# A minibinder against the ferric uptake regulation protein

The starting design is a 91-residue minibinder modelled against the bacterial ferric uptake regulation protein. Its third strand pairs with a target strand through backbone hydrogen bonds, while its first helix rests against a target helix and the neighbouring sheet.

Target sequence: MENKIFQNFLEKKGLKLTKERIAVLKEVFSFHDHFEPERLYLRIKNSDSKASRASVYRTLNLLVESGLVEKVTRTEKSNVYEHTFGHSHHDHMICDRCGSITEFYSEKLENLQKEICRSNGFDGKSHTLEIRGYCNKCKKIK

Starting design: SLRELLRRQVEAALEVLLANGFSPREVAELGRQLFRELEEAIPRLRLEERRDERGRPYYIMRVTISASTEDRPVRLRFVNPFYKSEAALLQ

In silico complex, binder last:
Amino acid sequence: MENKIFQNFLEKKGLKLTKERIAVLKEVFSFHDHFEPERLYLRIKNSDSKASRASVYRTLNLLVESGLVEKVTRTEKSNVYEHTFGHSHHDHMICDRCGSITEFYSEKLENLQKEICRSNGFDGKSHTLEIRGYCNKCKKIK
Amino acid sequence: SLRELLRRQVEAALEVLLANGFSPREVAELGRQLFRELEEAIPRLRLEERRDERGRPYYIMRVTISASTEDRPVRLRFVNPFYKSEAALLQ
Repeated sequence: MENKIFQNFLEKKGLKLTKERIAVLKEVFSFHDHFEPERLYLRIKNSDSKASRASVYRTLNLLVESGLVEKVTRTEKSNVYEHTFGHSHHDHMICDRCGSITEFYSEKLENLQKEICRSNGFDGKSHTLEIRGYCNKCKKIK
Repeated sequence: SLRELLRRQVEAALEVLLANGFSPREVAELGRQLFRELEEAIPRLRLEERRDERGRPYYIMRVTISASTEDRPVRLRFVNPFYKSEAALLQ
């Protein structure tokens, strides 16, 4: 399913679903939760794929553009990623100090989003609420 | 209406804050600030037009509002896509 979606996206951009890109897609969808790009690269490096770091990061960005992966900015220089397939949608609360991520689900928000997006088929374009601030631990640090 | 939609989203966000360790006093103060910020943001909203995979136009509304109480900042960012038929919510 996700292979065909990504292939169609790549074809529209004049790109091909290479063996390297298939390897990245496979590893991305093996993650259960959020992952850092460097951890993704290390797992691909260990899996007999010879994809370069640059190729892995480029493919990850293509997956974000395609809607198959969501990018979550933790800090200015720290991002995590999560694939969108097979997951219940969750919004994020992010601590600006430590970068901790708390996922939450609001049925009210989801129902509002469903009403807005009903006929468009854009799971990756569903409502996004991001809450940023200090978590309880970081609030206690002067 | 668009205003009503955005206000309901802010209310839901305040409920999330309560569930995540914010006190009722903090949430009340943050709520007053966030609703004020929202009212100031509404006349300045801009819709980003996009095309879906089938070439149909849709719009993305992005709203960012901020508040702070006792040096504990909160920033809410809403991203709401909708089709042209729901653009009447902007009126």

All structures here, and all gains or losses in binding, are computed rather than measured. Each round edits the parent sequence, meaning the best binder so far, and is compared with it. Edits carry forward only where stated.

## The paired strand and its flanks

Problem 1. Is the p.Phe78Trp variant predicted to lose affinity for the target?

Solution. No, predicted affinity is preserved. Either ring at this third-strand position rests against target Leu129, so the site appears to accept a larger aromatic without rewarding it.

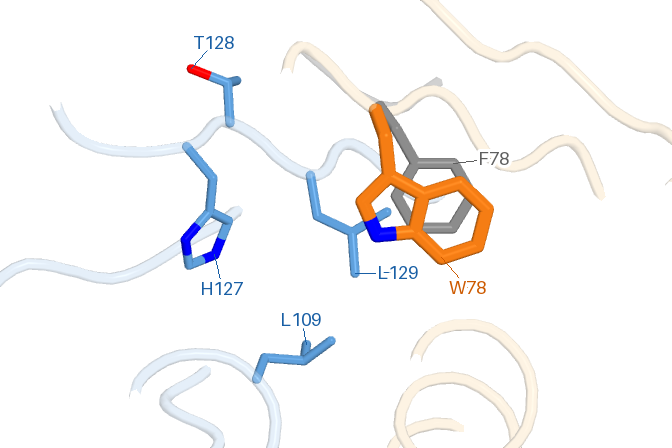
Binder edit p.Phe78Trp, with the old side chain gray, the new one orange, and target residues including His127 and Leu129 blue. Each close-up shows one of several predicted models, with close polar atoms joined by dashes; the text follows the consensus of the predictions, so the two can differ.

Problem 2. Do p.Glu15Gln, p.Glu53Trp and p.Val79Ile together weaken or strengthen the modelled association?

Solution. They weaken it in the model. In the parent sequence, helical Glu15 forms a salt bridge with target Lys108, while loop Glu53 and strand Val79 make backbone hydrogen bonds to target Lys12 and Thr128. The variant cannot be placed reliably, so its contacts offer no explanation.

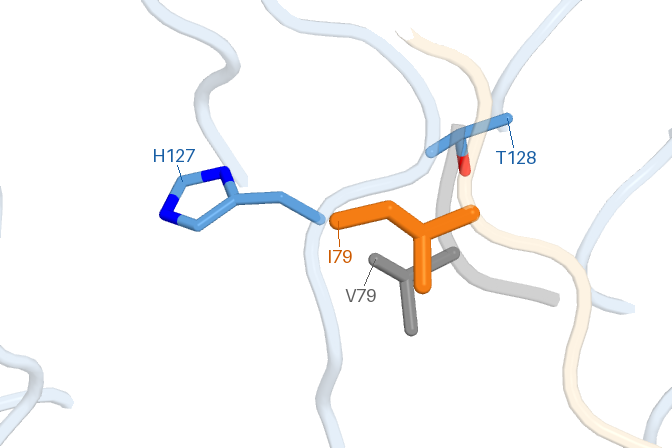
Binder edit p.Val79Ile beside target His127 and Thr128.

Problem 3. How does predicted binding shift, if at all, with p.Arg56Gly and p.Arg72Thr?

Solution. The prediction shifts downward, and the docking becomes uncertain. Binder Arg56, in the second strand, has no stable target partner. Binder Arg72, in the third, hydrogen-bonds to the target's Tyr134 backbone and Asn136. Threonine may be too short to do likewise, but the edits are not separated.

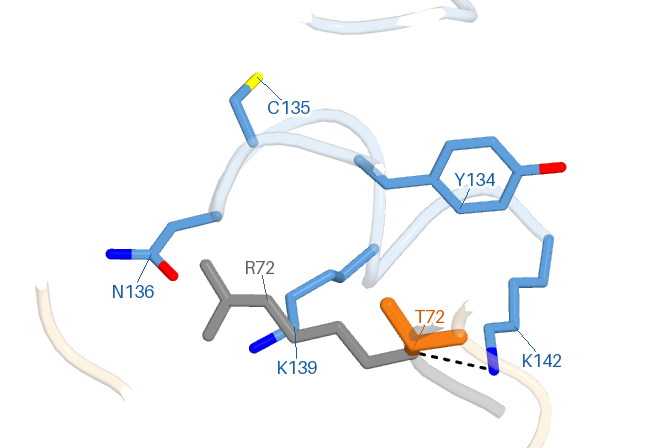
Binder edit p.Arg72Thr near target Tyr134, Asn136 and Lys139.

Problem 4. With p.Arg72Tyr, does the modelled binder hold on any differently?

Solution. Yes, it is predicted to lose hold, again without a dependable placement. This single edit suggests that arginine's hydrogen bonds outweigh its closeness to the like-charged target Lys139.

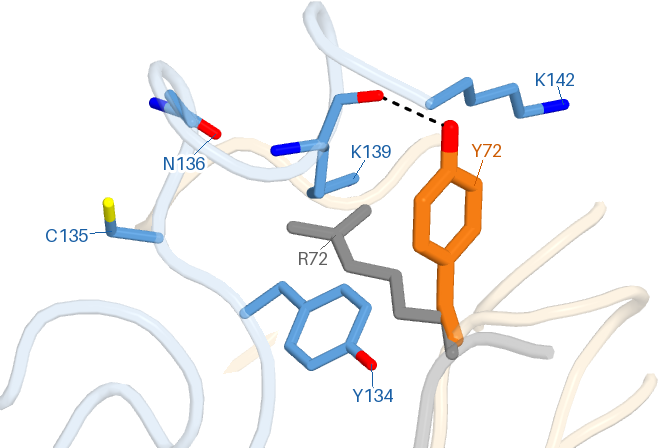
Binder edit p.Arg72Tyr near target Tyr134, Asn136 and Lys139.

Problem 5. Does p.Val79Glu cost predicted affinity?

Solution. No, computed affinity is preserved. Both residues make the backbone bond to target Thr128, an interaction that requires no particular side chain.

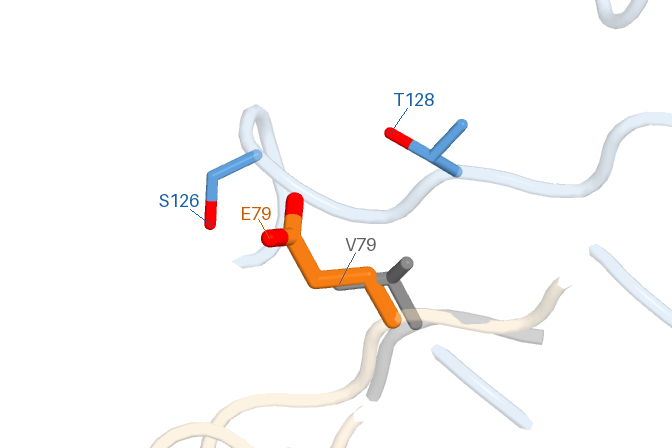
Binder edit p.Val79Glu beside target Ser126 and Thr128.

Problem 6. Does p.Glu15Asp weaken or strengthen the computed association?

Solution. It is predicted to do neither. Aspartate is one carbon shorter, but its negative charge still reaches target Lys108 from the binder's first helix.

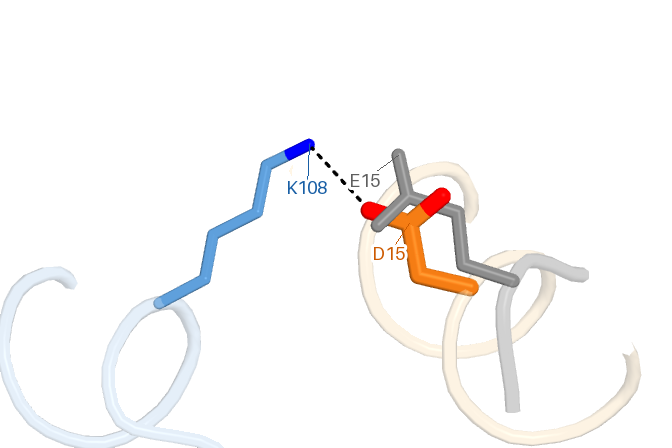
Binder edit p.Glu15Asp beside target Lys108.

Problem 7. Which way, if any, does predicted binding move with p.Arg77Ile and p.Val79Thr?

Solution. The prediction moves upward, and both edits enter the parent sequence. Backbone bonds to target Glu130 and Thr128 persist, and binder Ile77 adds packing against target Glu130 and Arg132. Both new residues are beta-branched, which suits a strand. The added packing may explain the gain, though neither edit is tested alone.

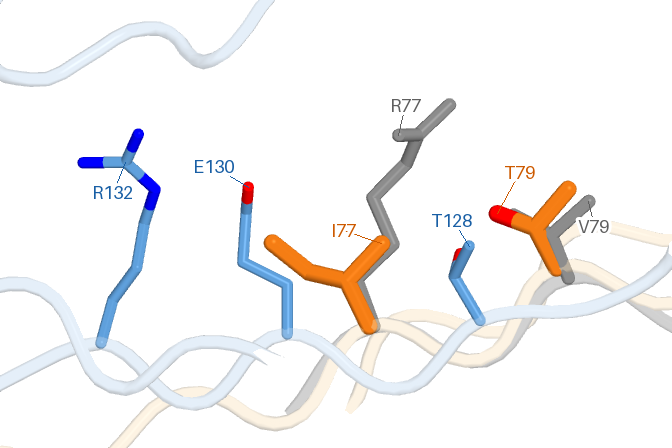
Binder edits p.Arg77Ile and p.Val79Thr with target Thr128, Glu130 and Arg132.

Problem 8. If we swap in p.Val16Ile, p.Asn20His and p.Pro81Ile, does the predicted hold change?

Solution. Yes, the binder is expected to hold on better, and all three edits carry forward. On its helix, Ile16 keeps contact with target Phe104 and Ile131, and His20 with target Met93. On its strand, Pro81 lies against target Ser126 and His127, whereas Ile81 makes backbone bonds with target Lys125 and Ser126. Proline lacks an amide hydrogen, so replacing it plausibly extends the pairing, although the credit cannot be divided.

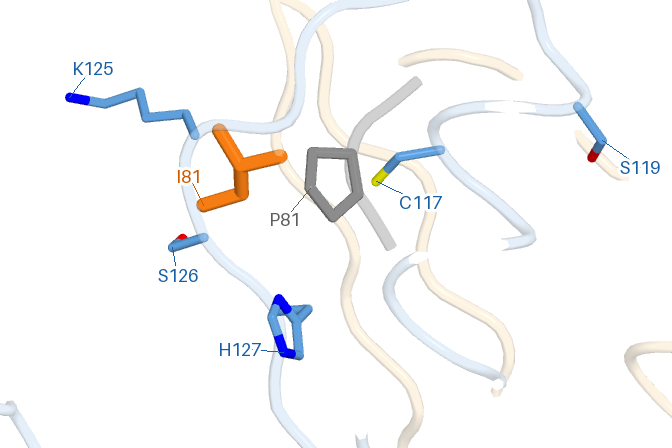
Binder edit p.Pro81Ile with target Lys125, Ser126 and His127.

## The two ends of the strand

Problem 9. Does the variant with p.Leu47Thr, p.Asp71Asn and p.Arg72Leu lose predicted affinity?

Solution. Yes, computed affinity falls. Binder loop positions 47 and 71 have little or no target contact before or after. Binder Leu72 leans on target Tyr134 and Lys139 but cannot supply arginine's side-chain hydrogen bonds, a likely cost given round 4.

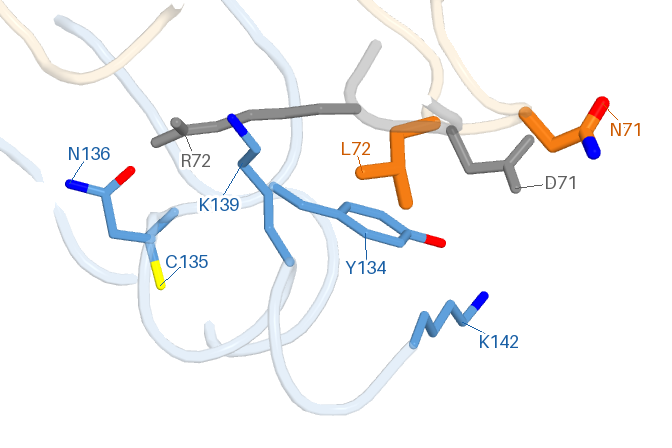
Binder edits p.Arg72Leu and p.Asp71Asn near target Tyr134, Lys139 and Lys142.

Problem 10. Does p.Asn80Leu weaken or strengthen the modelled association?

Solution. It strengthens the predicted association and joins the parent sequence. Binder Asn80 only grazes target Gln113, Ser126 and His127, while leucine reaches Cys117 on the target helix. Binder Gln9 also gains a hydrogen bond to target Gln113. A nonpolar side chain seems to fit this space between helix and strand.

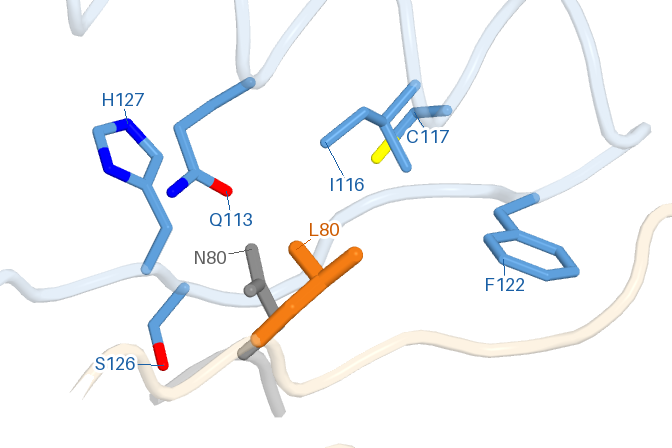
Binder edit p.Asn80Leu among target Gln113, Cys117 and His127.

Problem 11. How does computed binding shift, if at all, with p.Asp71Glu and p.Leu80Asn?

Solution. The prediction doesn't shift appreciably, so the parent sequence keeps Asp71 and Leu80. Asparagine gives up most contact with target Cys117. Binder position 71 trades a salt bridge with target Lys142 for contact with target Lys139 and a backbone bond to target Lys140. That trade may offset the loss of leucine.

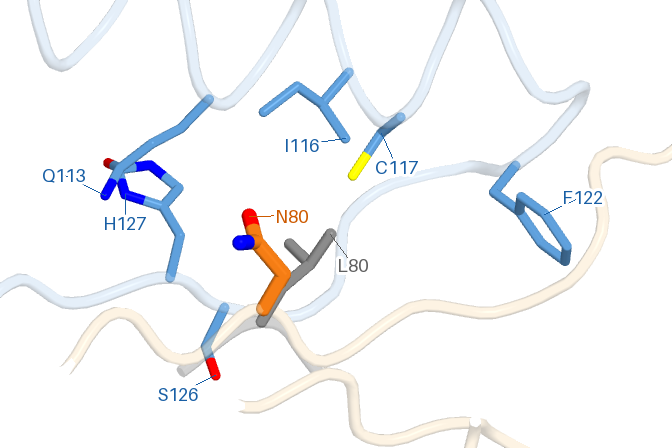
Binder edit p.Leu80Asn among target Gln113, Cys117 and His127.

Problem 12. With p.Tyr58Phe, p.Phe82Ile and p.Lys84Arg, does the modelled binder hold on differently?

Solution. Yes, its predicted hold is far weaker. Binder positions 58 and 84 lose faint contacts with target Lys125 and Gly121, and binder Asp71 loses its salt bridge. Binder Ile82 still meets target Phe122, perhaps less well than a ring does. These small changes do not clearly explain so large a drop.

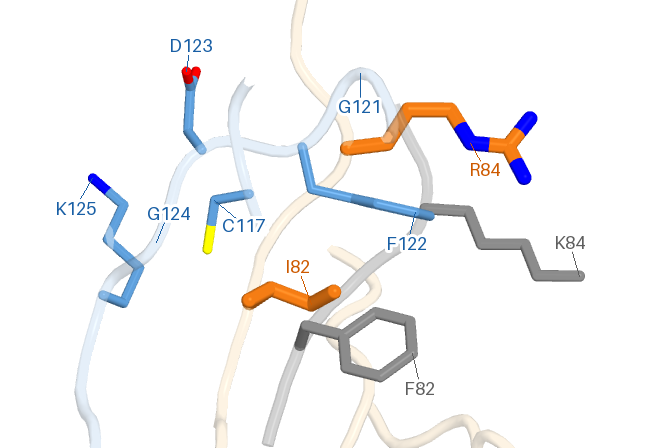
Binder edits p.Phe82Ile and p.Lys84Arg near target Gly121, Phe122 and Lys125.

## The first helix and the strand beside it

Problem 13. Is p.Arg8Leu expected to cost affinity?

Solution. Yes, predicted affinity falls sharply. Binder Arg8 lies against target Leu112, whereas leucine finds no lasting partner. Along the same helix, binder Leu2, Leu5 and Gln9 lose contact with target Ile116, Glu115 and Leu112, respectively. New contacts appear elsewhere, suggesting that the helix settles differently.

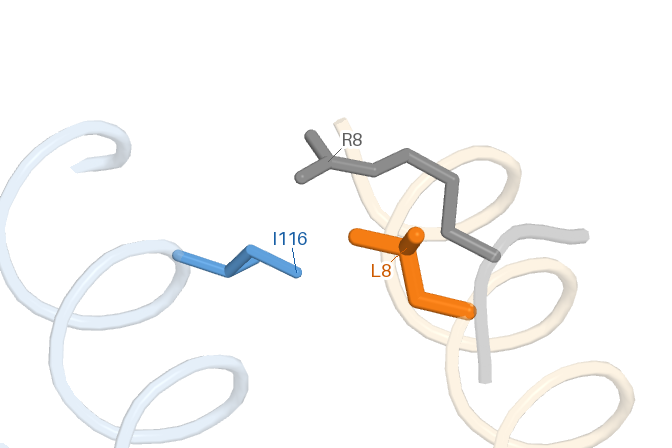
Binder edit p.Arg8Leu with target Ile116, the old binder superimposed on the new pose.

Problem 14. Do p.Pro73Arg, p.Ile77Arg and p.Leu80Gln weaken or strengthen the predicted association?

Solution. They weaken it greatly in the model. Binder Arg73 gains a salt bridge to target Asp96 and a backbone bond to target Tyr134, and binder Gln80 bonds to the backbone of target Gln113. However, binder position 77 stops packing against target Glu130, and binder Gln9 and Asp71 lose their polar links. Polar groups must shed water to pair, so the new bonds may not repay those losses.

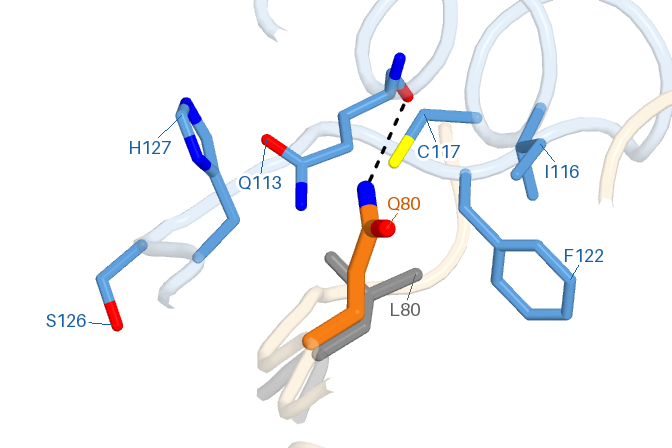
Binder edit p.Leu80Gln among target Gln113, Ile116 and Cys117.

Problem 15. Does p.Arg72Trp shift predicted binding, and if so, which way?

Solution. The prediction shifts far downward. Tryptophan spreads across target Tyr134, Lys139 and Lys142, but the hydrogen bonds to target Tyr134 and Asn136 disappear. As with leucine, packing seems a poor substitute here.

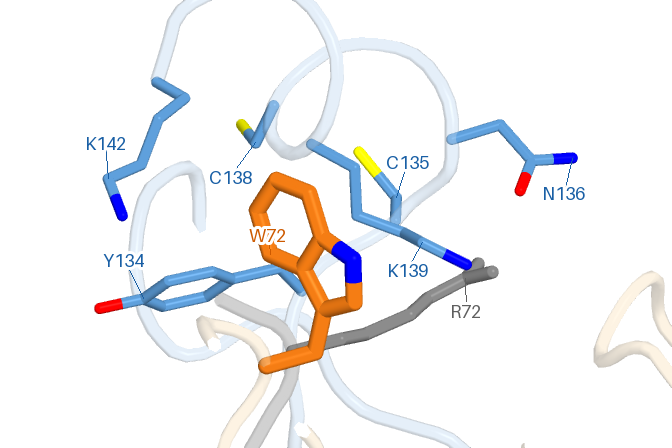
Binder edit p.Arg72Trp near target Tyr134, Asn136, Lys139 and Lys142.

Problem 16. If we swap in p.His20Asn, p.Leu80Asp and p.Ile81Ser, is the computed hold any different?

Solution. Yes, the binder is predicted to lose hold. Its Asn20 still touches target Met93, and its Ser81 keeps the backbone pairing while adding hydrogen bonds to target Ser126. Its Asp80 bonds to target Gln113 but leaves target Cys117. Replacing nonpolar bulk with a charge may be costly, though no edit is isolated.

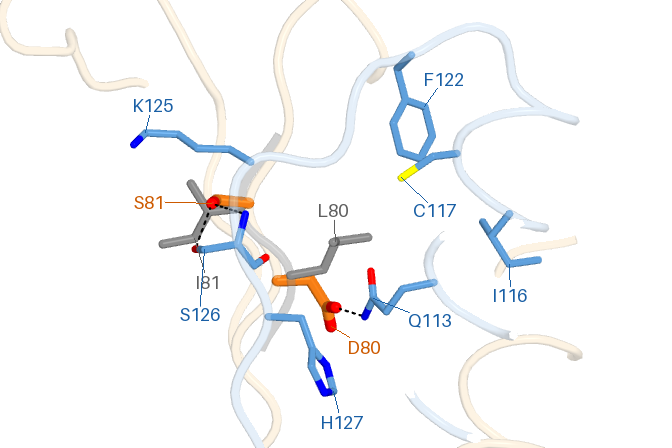
Binder edits p.Ile81Ser and p.Leu80Asp with target Gln113, Cys117 and Ser126.

Problem 17. Does the p.Ala12Gly variant lose modelled affinity?

Solution. Yes, the predicted loss is large. Alanine's methyl group sits against target Lys108 and Leu109, while glycine merely brushes the latter. Other contacts along the binder helix also vanish, perhaps because glycine makes helices less stable.

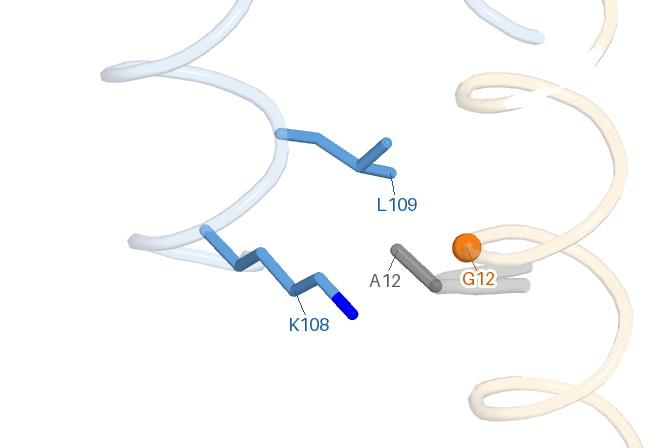
Binder edit p.Ala12Gly beside target Lys108 and Leu109.

Problem 18. Do p.Arg8His and p.Gln9Lys weaken or strengthen the computed association?

Solution. They are predicted to weaken it greatly. Binder His8 touches target Lys108 and Leu112. Binder Lys9 keeps target Leu109 but lacks glutamine's contact with target Leu112 and bond to target Gln113. Either edit could be responsible.

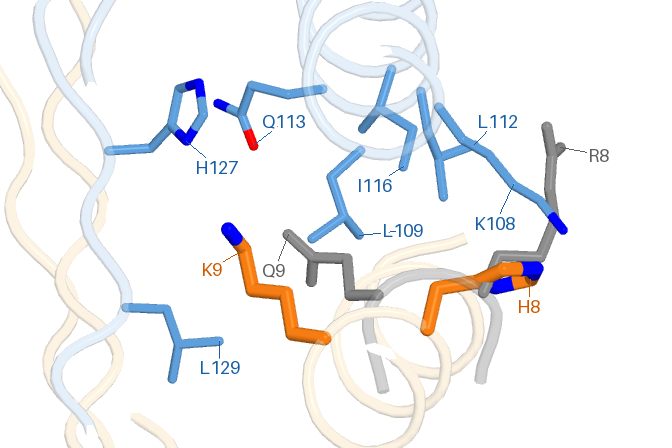
Binder edits p.Gln9Lys and p.Arg8His with target Lys108, Leu109, Leu112 and Gln113.

Problem 19. How does predicted binding shift, if at all, with p.Arg8Trp and p.Arg75Asp?

Solution. The prediction shifts steeply downward. Binder Trp8 reaches target Lys108 and Leu112, yet the neighbouring helix contacts lost in round 13 go again. On the strand, binder Asp75 keeps its backbone bond to target Arg132 but loses the packing and sits near the like-charged target Asp96. Both disturbances may contribute.

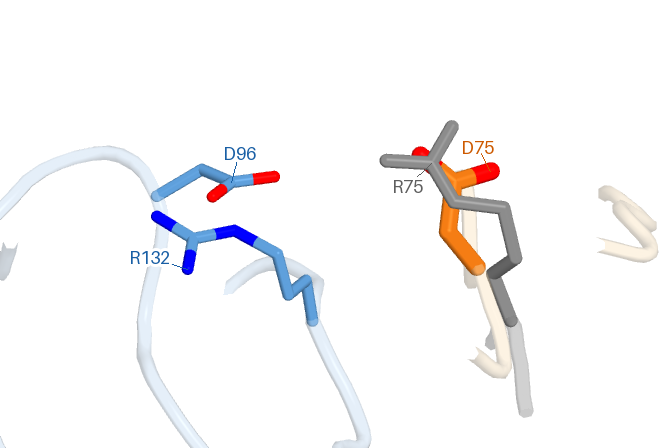
Binder edit p.Arg75Asp with target Asp96 and Arg132.

## The whole interface

The best design comes from round 10 and is predicted to bind far better than the start, with moderate confidence in its modelled interface. It carries p.Val16Ile, p.Asn20His, p.Arg77Ile, p.Val79Thr, p.Asn80Leu and p.Pro81Ile.

Final design: SLRELLRRQVEAALEILLAHGFSPREVAELGRQLFRELEEAIPRLRLEERRDERGRPYYIMRVTISASTEDRPVRLIFTLIFYKSEAALLQ

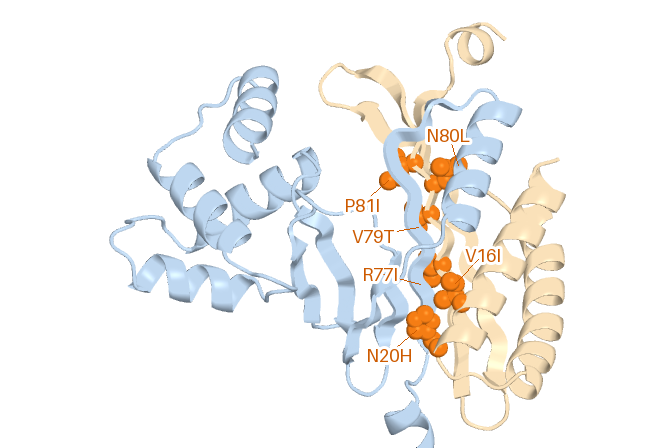
The final complex, with the target pale blue, the binder pale orange, and side chains that differ from the start as orange spheres.

The predictions favor a binder strand paired with the target through the backbones of positions 75, 77, 79, 81 and 83. They favor arginine's hydrogen bonds at binder position 72 and nonpolar leucine at 80. Isoleucine at 77 and 81 also appears suitable, on the evidence of combined edits. Position 78 accepts phenylalanine or tryptophan, and 79 tolerates valine, threonine or glutamate.

On the binder helix, the predictions favor keeping long Arg8, hydrogen-bonding Gln9 and small Ala12 against the target helix. The best design also has nonpolar residues at 16 and 17 against target Ile131, and either acid at binder position 15 can pair with target Lys108.

The predictions argue against replacing binder Arg8 or Arg72 and against glycine at 12. Less directly, they disfavor aspartate at 75 and aspartate or glutamine at 80, even when the latter pair offers a new hydrogen bond.